Student: The target is a bacterial short-chain dehydrogenase: MTKIALVTGTSTGIGFATSLHLARHGYRVFAGMRNLAKADPLREAAASLPLDIVEMDVTVQASTDAAFDIARQAGPIDVLVNNAGVGAATPLELTPEEEHRAVFETNYFGAIRCIQAVLPEMRERGAGTIVNVTSMEGLMAMSNQIPYSASKWALECAGEALAHEVYRFGVRVVNIEPGVIMTDIFKNSASATRYDRESPYQPIMRRNGKMFSAGFKVGAQPDIVAETILEAIETPDYKLRWPVGDDALGMYRGRQAIADEDWVSMGDNLSDADYNGRYLQYFGIQL

The starting minibinder is: SKEEQLKIFQGLLKKLEEIQKKLKDGDENYDADEVMKYAEKLEGSFLYQRLNQSGALDNSSVSIEDKLDEVEDLISMVKIFIKKLQ

Predicted starting complex, target first:
Amino acid sequence: MTKIALVTGTSTGIGFATSLHLARHGYRVFAGMRNLAKADPLREAAASLPLDIVEMDVTVQASTDAAFDIARQAGPIDVLVNNAGVGAATPLELTPEEEHRAVFETNYFGAIRCIQAVLPEMRERGAGTIVNVTSMEGLMAMSNQIPYSASKWALECAGEALAHEVYRFGVRVVNIEPGVIMTDIFKNSASATRYDRESPYQPIMRRNGKMFSAGFKVGAQPDIVAETILEAIETPDYKLRWPVGDDALGMYRGRQAIADEDWVSMGDNLSDADYNGRYLQYFGIQL
Amino acid sequence: SKEEQLKIFQGLLKKLEEIQKKLKDGDENYDADEVMKYAEKLEGSFLYQRLNQSGALDNSSVSIEDKLDEVEDLISMVKIFIKKLQ
Repeated sequence: MTKIALVTGTSTGIGFATSLHLARHGYRVFAGMRNLAKADPLREAAASLPLDIVEMDVTVQASTDAAFDIARQAGPIDVLVNNAGVGAATPLELTPEEEHRAVFETNYFGAIRCIQAVLPEMRERGAGTIVNVTSMEGLMAMSNQIPYSASKWALECAGEALAHEVYRFGVRVVNIEPGVIMTDIFKNSASATRYDRESPYQPIMRRNGKMFSAGFKVGAQPDIVAETILEAIETPDYKLRWPVGDDALGMYRGRQAIADEDWVSMGDNLSDADYNGRYLQYFGIQL
Repeated sequence: SKEEQLKIFQGLLKKLEEIQKKLKDGDENYDADEVMKYAEKLEGSFLYQRLNQSGALDNSSVSIEDKLDEVEDLISMVKIFIKKLQ
């Protein structure tokens, strides 16, 4: 029987590329997306592939249940890819509570909801793979992105703990930690905060933006994440964490190699030359 | 459309280059709002978010040197997106 994969957040970016990649490599794919008005690009790209688009909002239990019911009509779900997520880039002081909660509702609770939907049958079969697409910001705490980074840290924590919890059942859990990935220029953003020229946080916000600019100059494509996801699913040599991109690997290794105070003190009033120099030294990333 | 996006990015690039030239001459007499008007046509994009949160171009307490660094980074970014649309 053809293996079945369900992928969340598939209208653009990593989810889009992953859905196509899995469908090209022997999986029947159910591609979940919240807004079916955005389905045409994926439908067109998948016209000759075993891929079905399903309406799925991971923040809504009934929507999630319906999507899994559709996928199960084809057979047991062999792979879940938790990719649905939203970004946020704003200082904590300036983050509305409802925005912070909304980021967690998608990035964390939405993933947990999907895991809980699939796990009983995976456990009973003694087989299945749960893939959590997190971020390099789930490996390193990022200023100006606390809701996003915190939600990805939470999912990293849940993925690791779950991997231990279900290991005896033959269920695999992997965390995929992408760096900056070149995606659609109309990427989701939870942050609609109006610019305040008097903000005491302007230097932190600017430096956060330069990090993304540096990543976009590298131009890493979503396809490298999709390829890593497939490798993580199929490899006989289980590994929990899969940093994707030189920036993700540099942050992972670099953050572990420095003291907490080395990272924290980079928030001081440094010149751009000093900040960029330390960033390159610690993480191998040229700002 | 692709053509509409390209026009927006090309207009934005032109405005950023005008600001860059002024900053290189030590002149801070430019209208950052003109840049934001182009960026608003790209609402929901990384570039809109970056401009809206960056604020360096519209902040009188930021040095000309730091403003110039910011505008050069933004020009680089816009050129990348123009290339992708072509």

Every structure and binding effect we discuss is a computational prediction, not a measurement.

In the first round, is Asp73Glu+Ser76Asn a stronger binder than the starting design?

Tutor: No, it is predicted to be equivalent. On binder helix 4, Glu73 keeps the hydrogen bond to target Ser213 but loses the salt bridge to target Lys217, which position 76 also stops grazing. The starting design remains the template, meaning the best design so far.

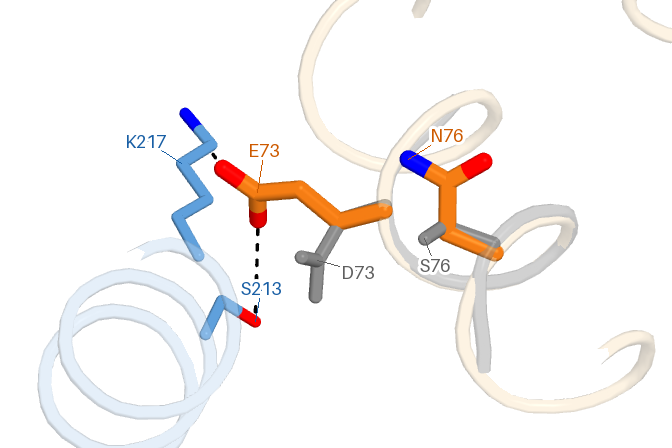
Asp73Glu+Ser76Asn near target Ser213 and Lys217, with the old binder overlaid on the new pose, old side chains gray, new ones orange and target residues blue. Only one of the repeated predictions is pictured each time, with dashes for its possible hydrogen bonds; the discussion ignores those that don't recur across predictions.

Student: True or false: Ser45Trp+Asn52Trp+Ser54Gln+Asp73Trp would outperform the template.

Tutor: False, it is predicted to underperform. In the template, Ser45 rests against target Phe186, Asn52 hydrogen-bonds to the target backbone, and Asp73 pairs with target Lys217. Bulky tryptophans may not fit there, but the variant's placement is too uncertain to tell.

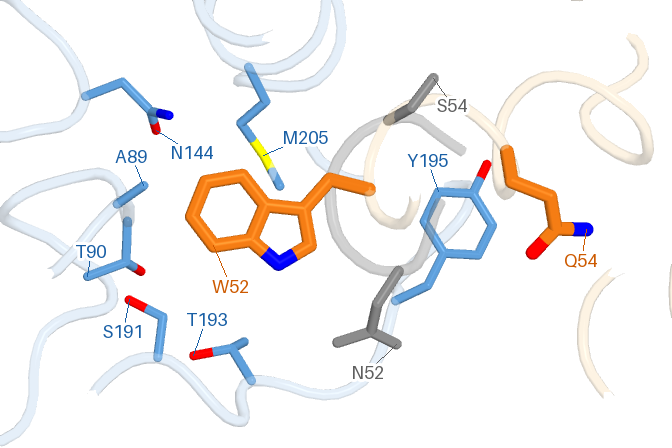
Asn52Trp+Ser54Gln overlaid on the template's pose, near target Thr193, Tyr195 and Met205.

Student: If the binder carried Phe9Leu+Gln49Leu+Ser76Glu, would binding get stronger?

Tutor: Yes, predicted binding strengthens, and this becomes the template. Where Ser76 only brushed target Lys217, the longer, negative Glu76 lies against it and forms a salt bridge. Binder Leu9 still meets target Ile185, and Leu49 grazes target Ala89. The new charge pair is a plausible cause, though no change is tested alone.

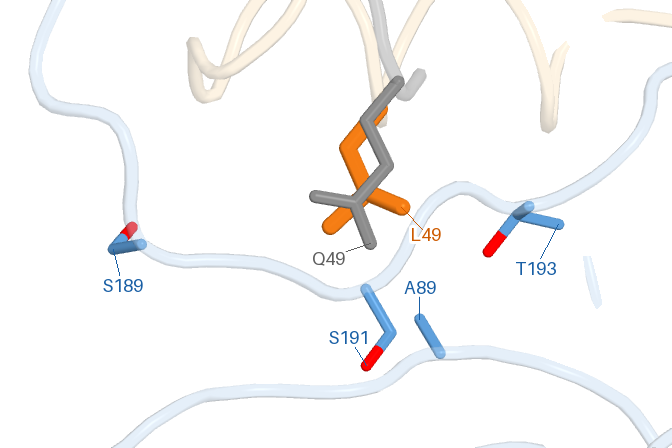
Gln49Leu near target Ala89, Ser189, Ser191 and Thr193.

Student: Could Ser45Asp+Asn59Asp cost the binder some grip?

Tutor: No, the modelled grip stays as before, and so does the template. On binder helix 3, Asp45 gives up serine's packing against target Ile185 and Phe186, while loop position 59 loses only marginal contacts. Hydrogen bonds gained from binder Arg50 and Asn52 to the target backbone may compensate.

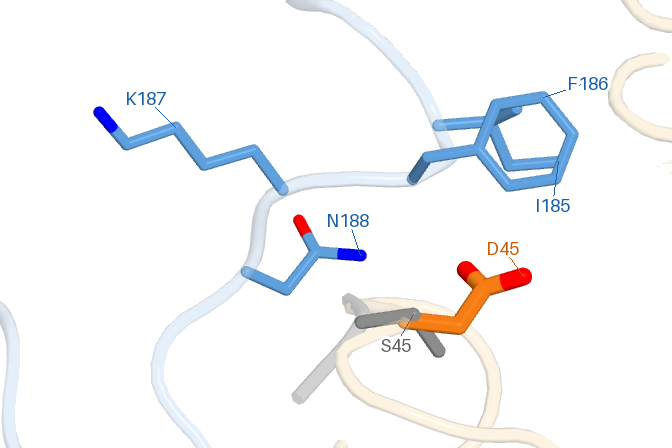
Ser45Asp beside target Ile185, Phe186, Lys187 and Asn188.

Student: Compared with the template, does Leu51Gln+Asp73Met improve binding?

Tutor: No, predicted binding declines. Binder Met73 touches target Lys210 and Ser213, but lacks aspartate's hydrogen bond and salt bridge. Binder Gln51 merely skims the target, and the pose shifts. Either the lost polar bonds or the loss of a hydrophobic leucine could be responsible.

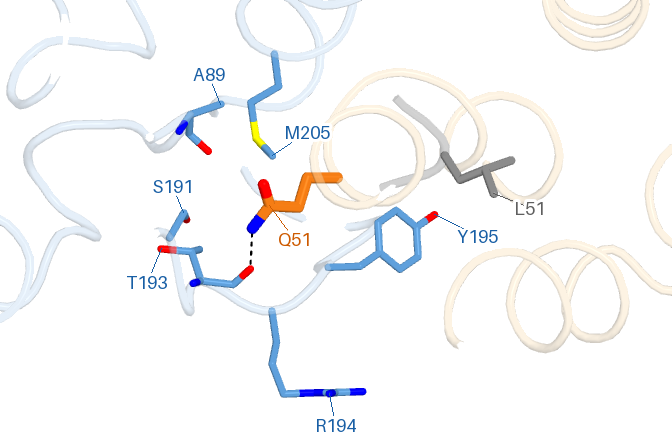
Leu51Gln near target Thr193, Arg194 and Met205, with the old binder overlaid on the new pose.

Student: Would you expect Gln53Phe+Asp73Glu to destabilise the complex?

Tutor: No, computed stability is about the same, so the template stands. Binder position 53 trades target Met205 and Asn208 for packing against Tyr195 and a backbone hydrogen bond to Gln202. Binder Glu73 pairs with target Lys210 instead of Lys217. The binder shifts, apparently into a comparable set of contacts.

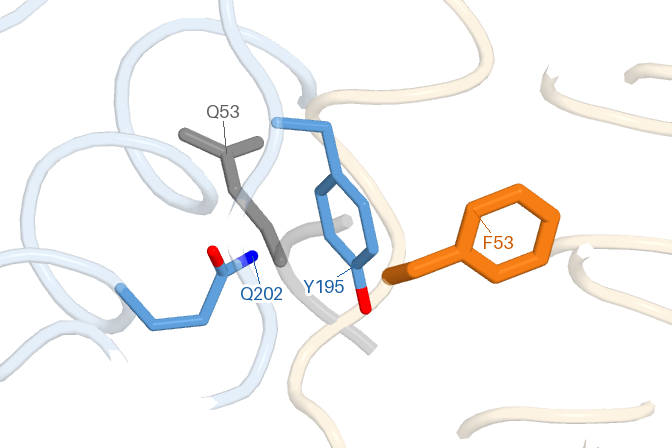
Gln53Phe near target Tyr195 and Gln202, with the old binder overlaid on the new pose.

Student: Is Leu49Gln+Glu70Asp+Lys84Ala a stronger binder than the template?

Tutor: No, it is predicted to be equivalent and is not kept. On binder helix 4, the shorter Asp70 retains the salt bridge to target Arg206 and adds one to Lys210. Binder positions 49 and 84 hardly reach the target before or after, which may explain their tolerance.

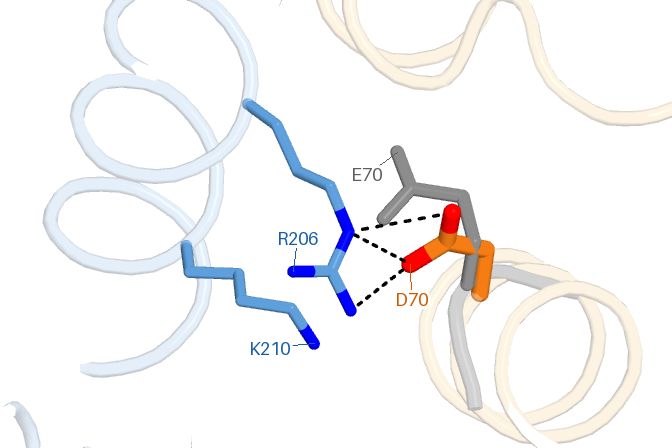
Glu70Asp beside target Arg206 and Lys210.

Student: True or false: Asp66Glu+Met77Ile would outperform the template.

Tutor: True, it is predicted to, and both changes carry forward. Binder Asp66 sat near the like charge of target Asp272, whereas the longer Glu66 reaches target Arg206, packing and forming a salt bridge. Further along helix 4, Ile77 keeps target Ser213 and Lys217 but loses Phe216. Reaching Arg206 may help, though the two effects are not separated.

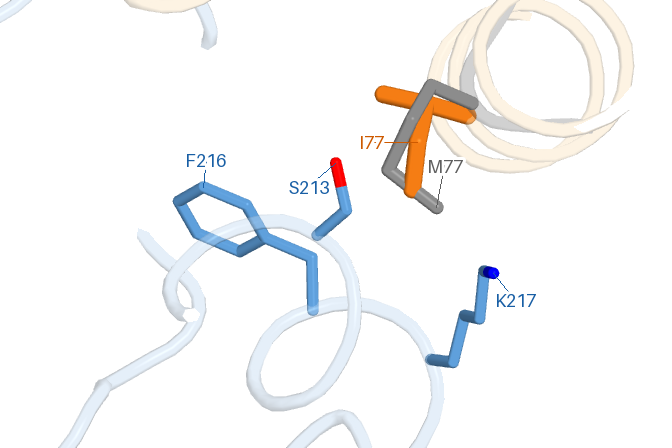
Met77Ile near target Ser213, Phe216 and Lys217.

Student: With Leu51Ile+Gln53Ala+Glu70Asp+Lys84Ala, would binding get stronger?

Tutor: Yes, it is expected to strengthen, making this the template. Binder Ala53 keeps target Met205, adds Arg206, and hydrogen-bonds through its own backbone to target Tyr195 and Gln202. A small side chain may let helix 3 settle closer. The changes at 70 and 84 were part of an earlier tie, which points toward 53 or 51, although Ile51 has no lasting target contact.

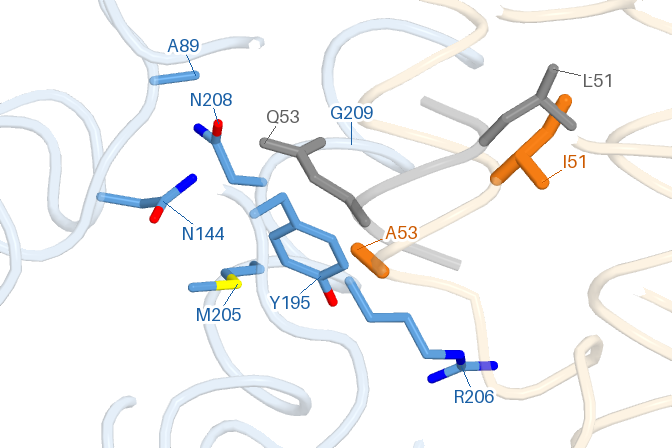
Gln53Ala+Leu51Ile near target Tyr195, Met205 and Arg206.

Student: Could Glu66Gln+Leu74Ile loosen the grip?

Tutor: No, the modelled grip tightens, and the template takes both changes. Binder Gln66 still lies against target Arg206, without the salt bridge, and position 74 stays off the interface. Those contacts do not explain the gain, though binder Gly44, Tyr48 and Asn52 acquire hydrogen bonds to the target backbone.

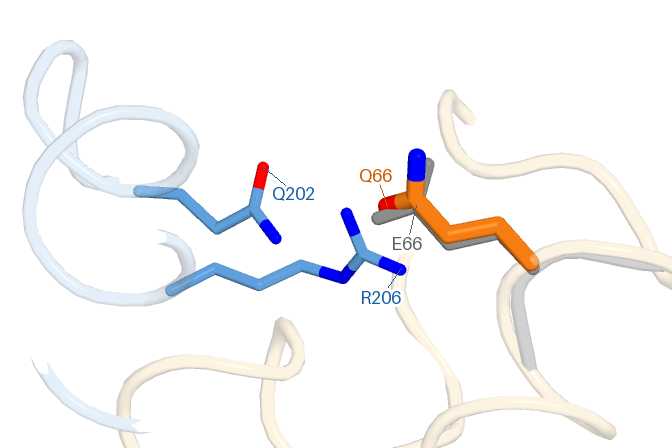
Glu66Gln beside target Gln202 and Arg206.

Student: Does Ser45Asp+Arg50Ala+Gln66Glu improve on the template's binding?

Tutor: No, predicted binding declines sharply. Binder Ser45 hydrogen-bonded to the backbone of target Lys187 and Ser189, a loop that Asp45 only skims. Binder Ala50 loses arginine's contact with target Gly209, and the pose moves, although Glu66 regains its salt bridge. Asp45 was tolerated before, so I suspect the missing arginine, or a loop fit that now depends on serine.

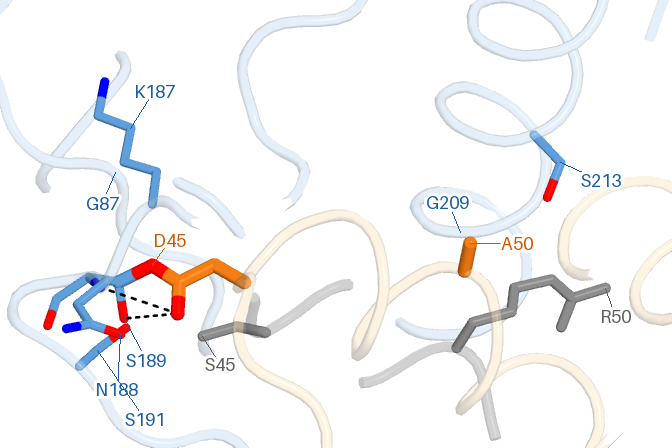
Ser45Asp+Arg50Ala near target Lys187, Asn188, Ser189 and Gly209.

Student: Would you expect Glu43Trp+Leu49Pro to destabilise the complex?

Tutor: Yes, it is predicted to be less stable. In a binder loop, Trp43 gains packing against target Ala192, Thr193 and Arg194. However, Pro49 loses target Ala192, and binder Gly44 and Ser45 lose backbone hydrogen bonds. Proline lacks an amide hydrogen and may distort helix 3, or tryptophan may displace the loop.

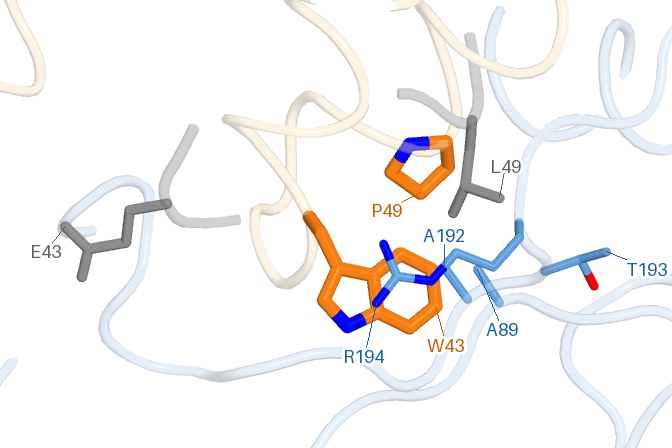
Glu43Trp+Leu49Pro near target Ala89, Ala192, Thr193 and Arg194, with the old binder overlaid on the new pose.

Student: Is Ser54His+Asp58Glu+Asp69Tyr a stronger binder than the template?

Tutor: No, it is predicted to be far weaker. On binder helix 4, neutral Tyr69 forfeits aspartate's salt bridges to target Arg206 and Lys210. Binder Glu58 preserves the pairing with target Arg197, while the larger His54 presses against target Tyr195 and Arg197. Lost charge, added bulk or both may drive the accompanying shift in pose.

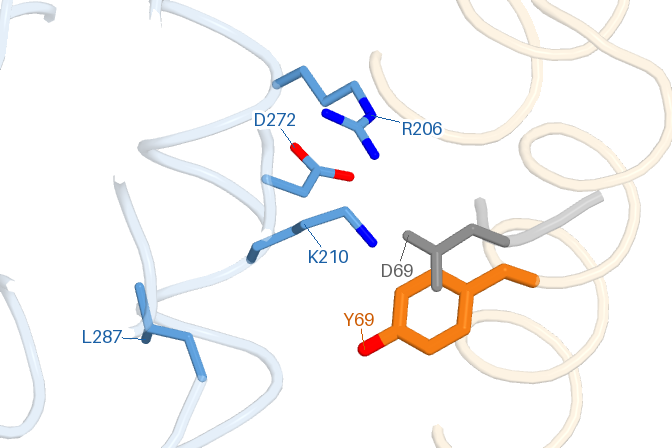
Asp69Tyr near target Arg206, Lys210, Asp272 and Leu287.

Student: True or false: Phe46Asp+Ile80Leu+Phe81Trp+Leu85Phe would outperform the template.

Tutor: False, it is predicted to fall far short. On binder helix 3, Phe46 nestled against target Gly209, Phe212, Ser213 and Phe216, and charged Asp46 abandons that largely hydrophobic patch. That seems the likeliest cause, but on helix 4, Leu80 also loosens from target Met182, and Trp81 loses target Phe186.

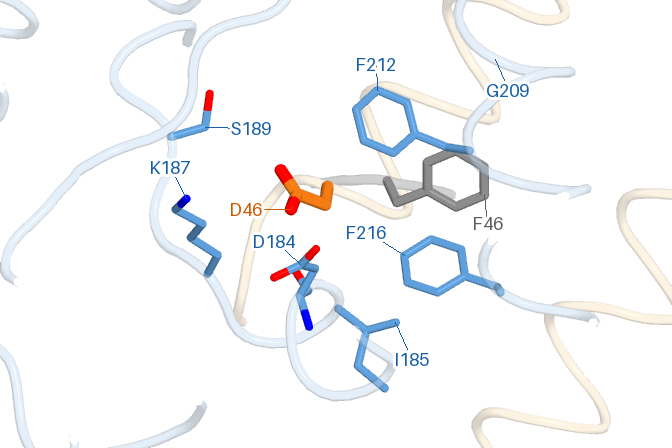
Phe46Asp with target Ile185, Gly209, Phe212 and Phe216.

Student: Which design is best overall?

Tutor: The template from round ten, predicted to bind far better than the start: SKEEQLKILQGLLKKLEEIQKKLKDGDENYDADEVMKYAEKLEGSFLYLRINASGALDNSSVSIEQKLDDVEDIIEIVKIFIKALQ

It carries Phe9Leu+Gln49Leu+Leu51Ile+Gln53Ala+Asp66Gln+Glu70Asp+Leu74Ile+Ser76Glu+Met77Ile+Lys84Ala, and its interface is modelled with confidence.

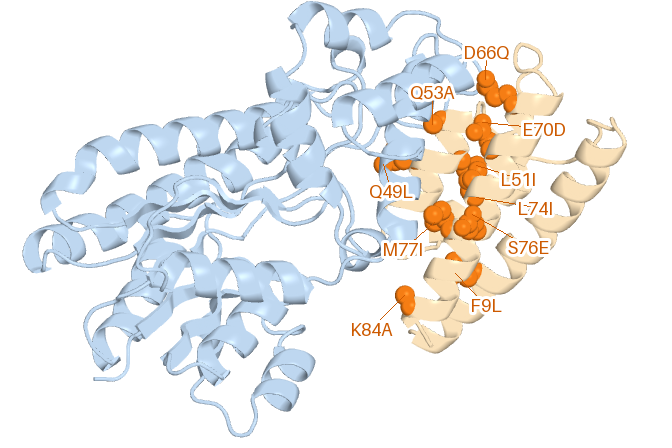
The final complex, with the target pale blue, the binder pale orange and side chains that differ from the start as orange spheres.

Student: What does this target want from a binder?

Tutor: The changes came in groups, so individual preferences are inferred. On binder helix 4, the predictions favor acidic residues at 69, 70, 73 and 76, facing target Arg206, Lys210 and Lys217. Position 66 seems to need reach more than charge. Hydrophobic Ile80, Phe81 and Leu85 cover target Met182, Ile185 and Phe186.

Around binder helix 3, they favor aromatic Phe46 against target Phe212 and Phe216, the long Arg50 over target Gly209, and a small residue at 53. Binder Gly44, Ser45, Tyr48 and Asn52 supply hydrogen bonds to the target backbone.

They disfavor designs that remove the acid at binder position 69 or 73, put charge at 46, trim Arg50, or bring proline or several tryptophans into helix 3.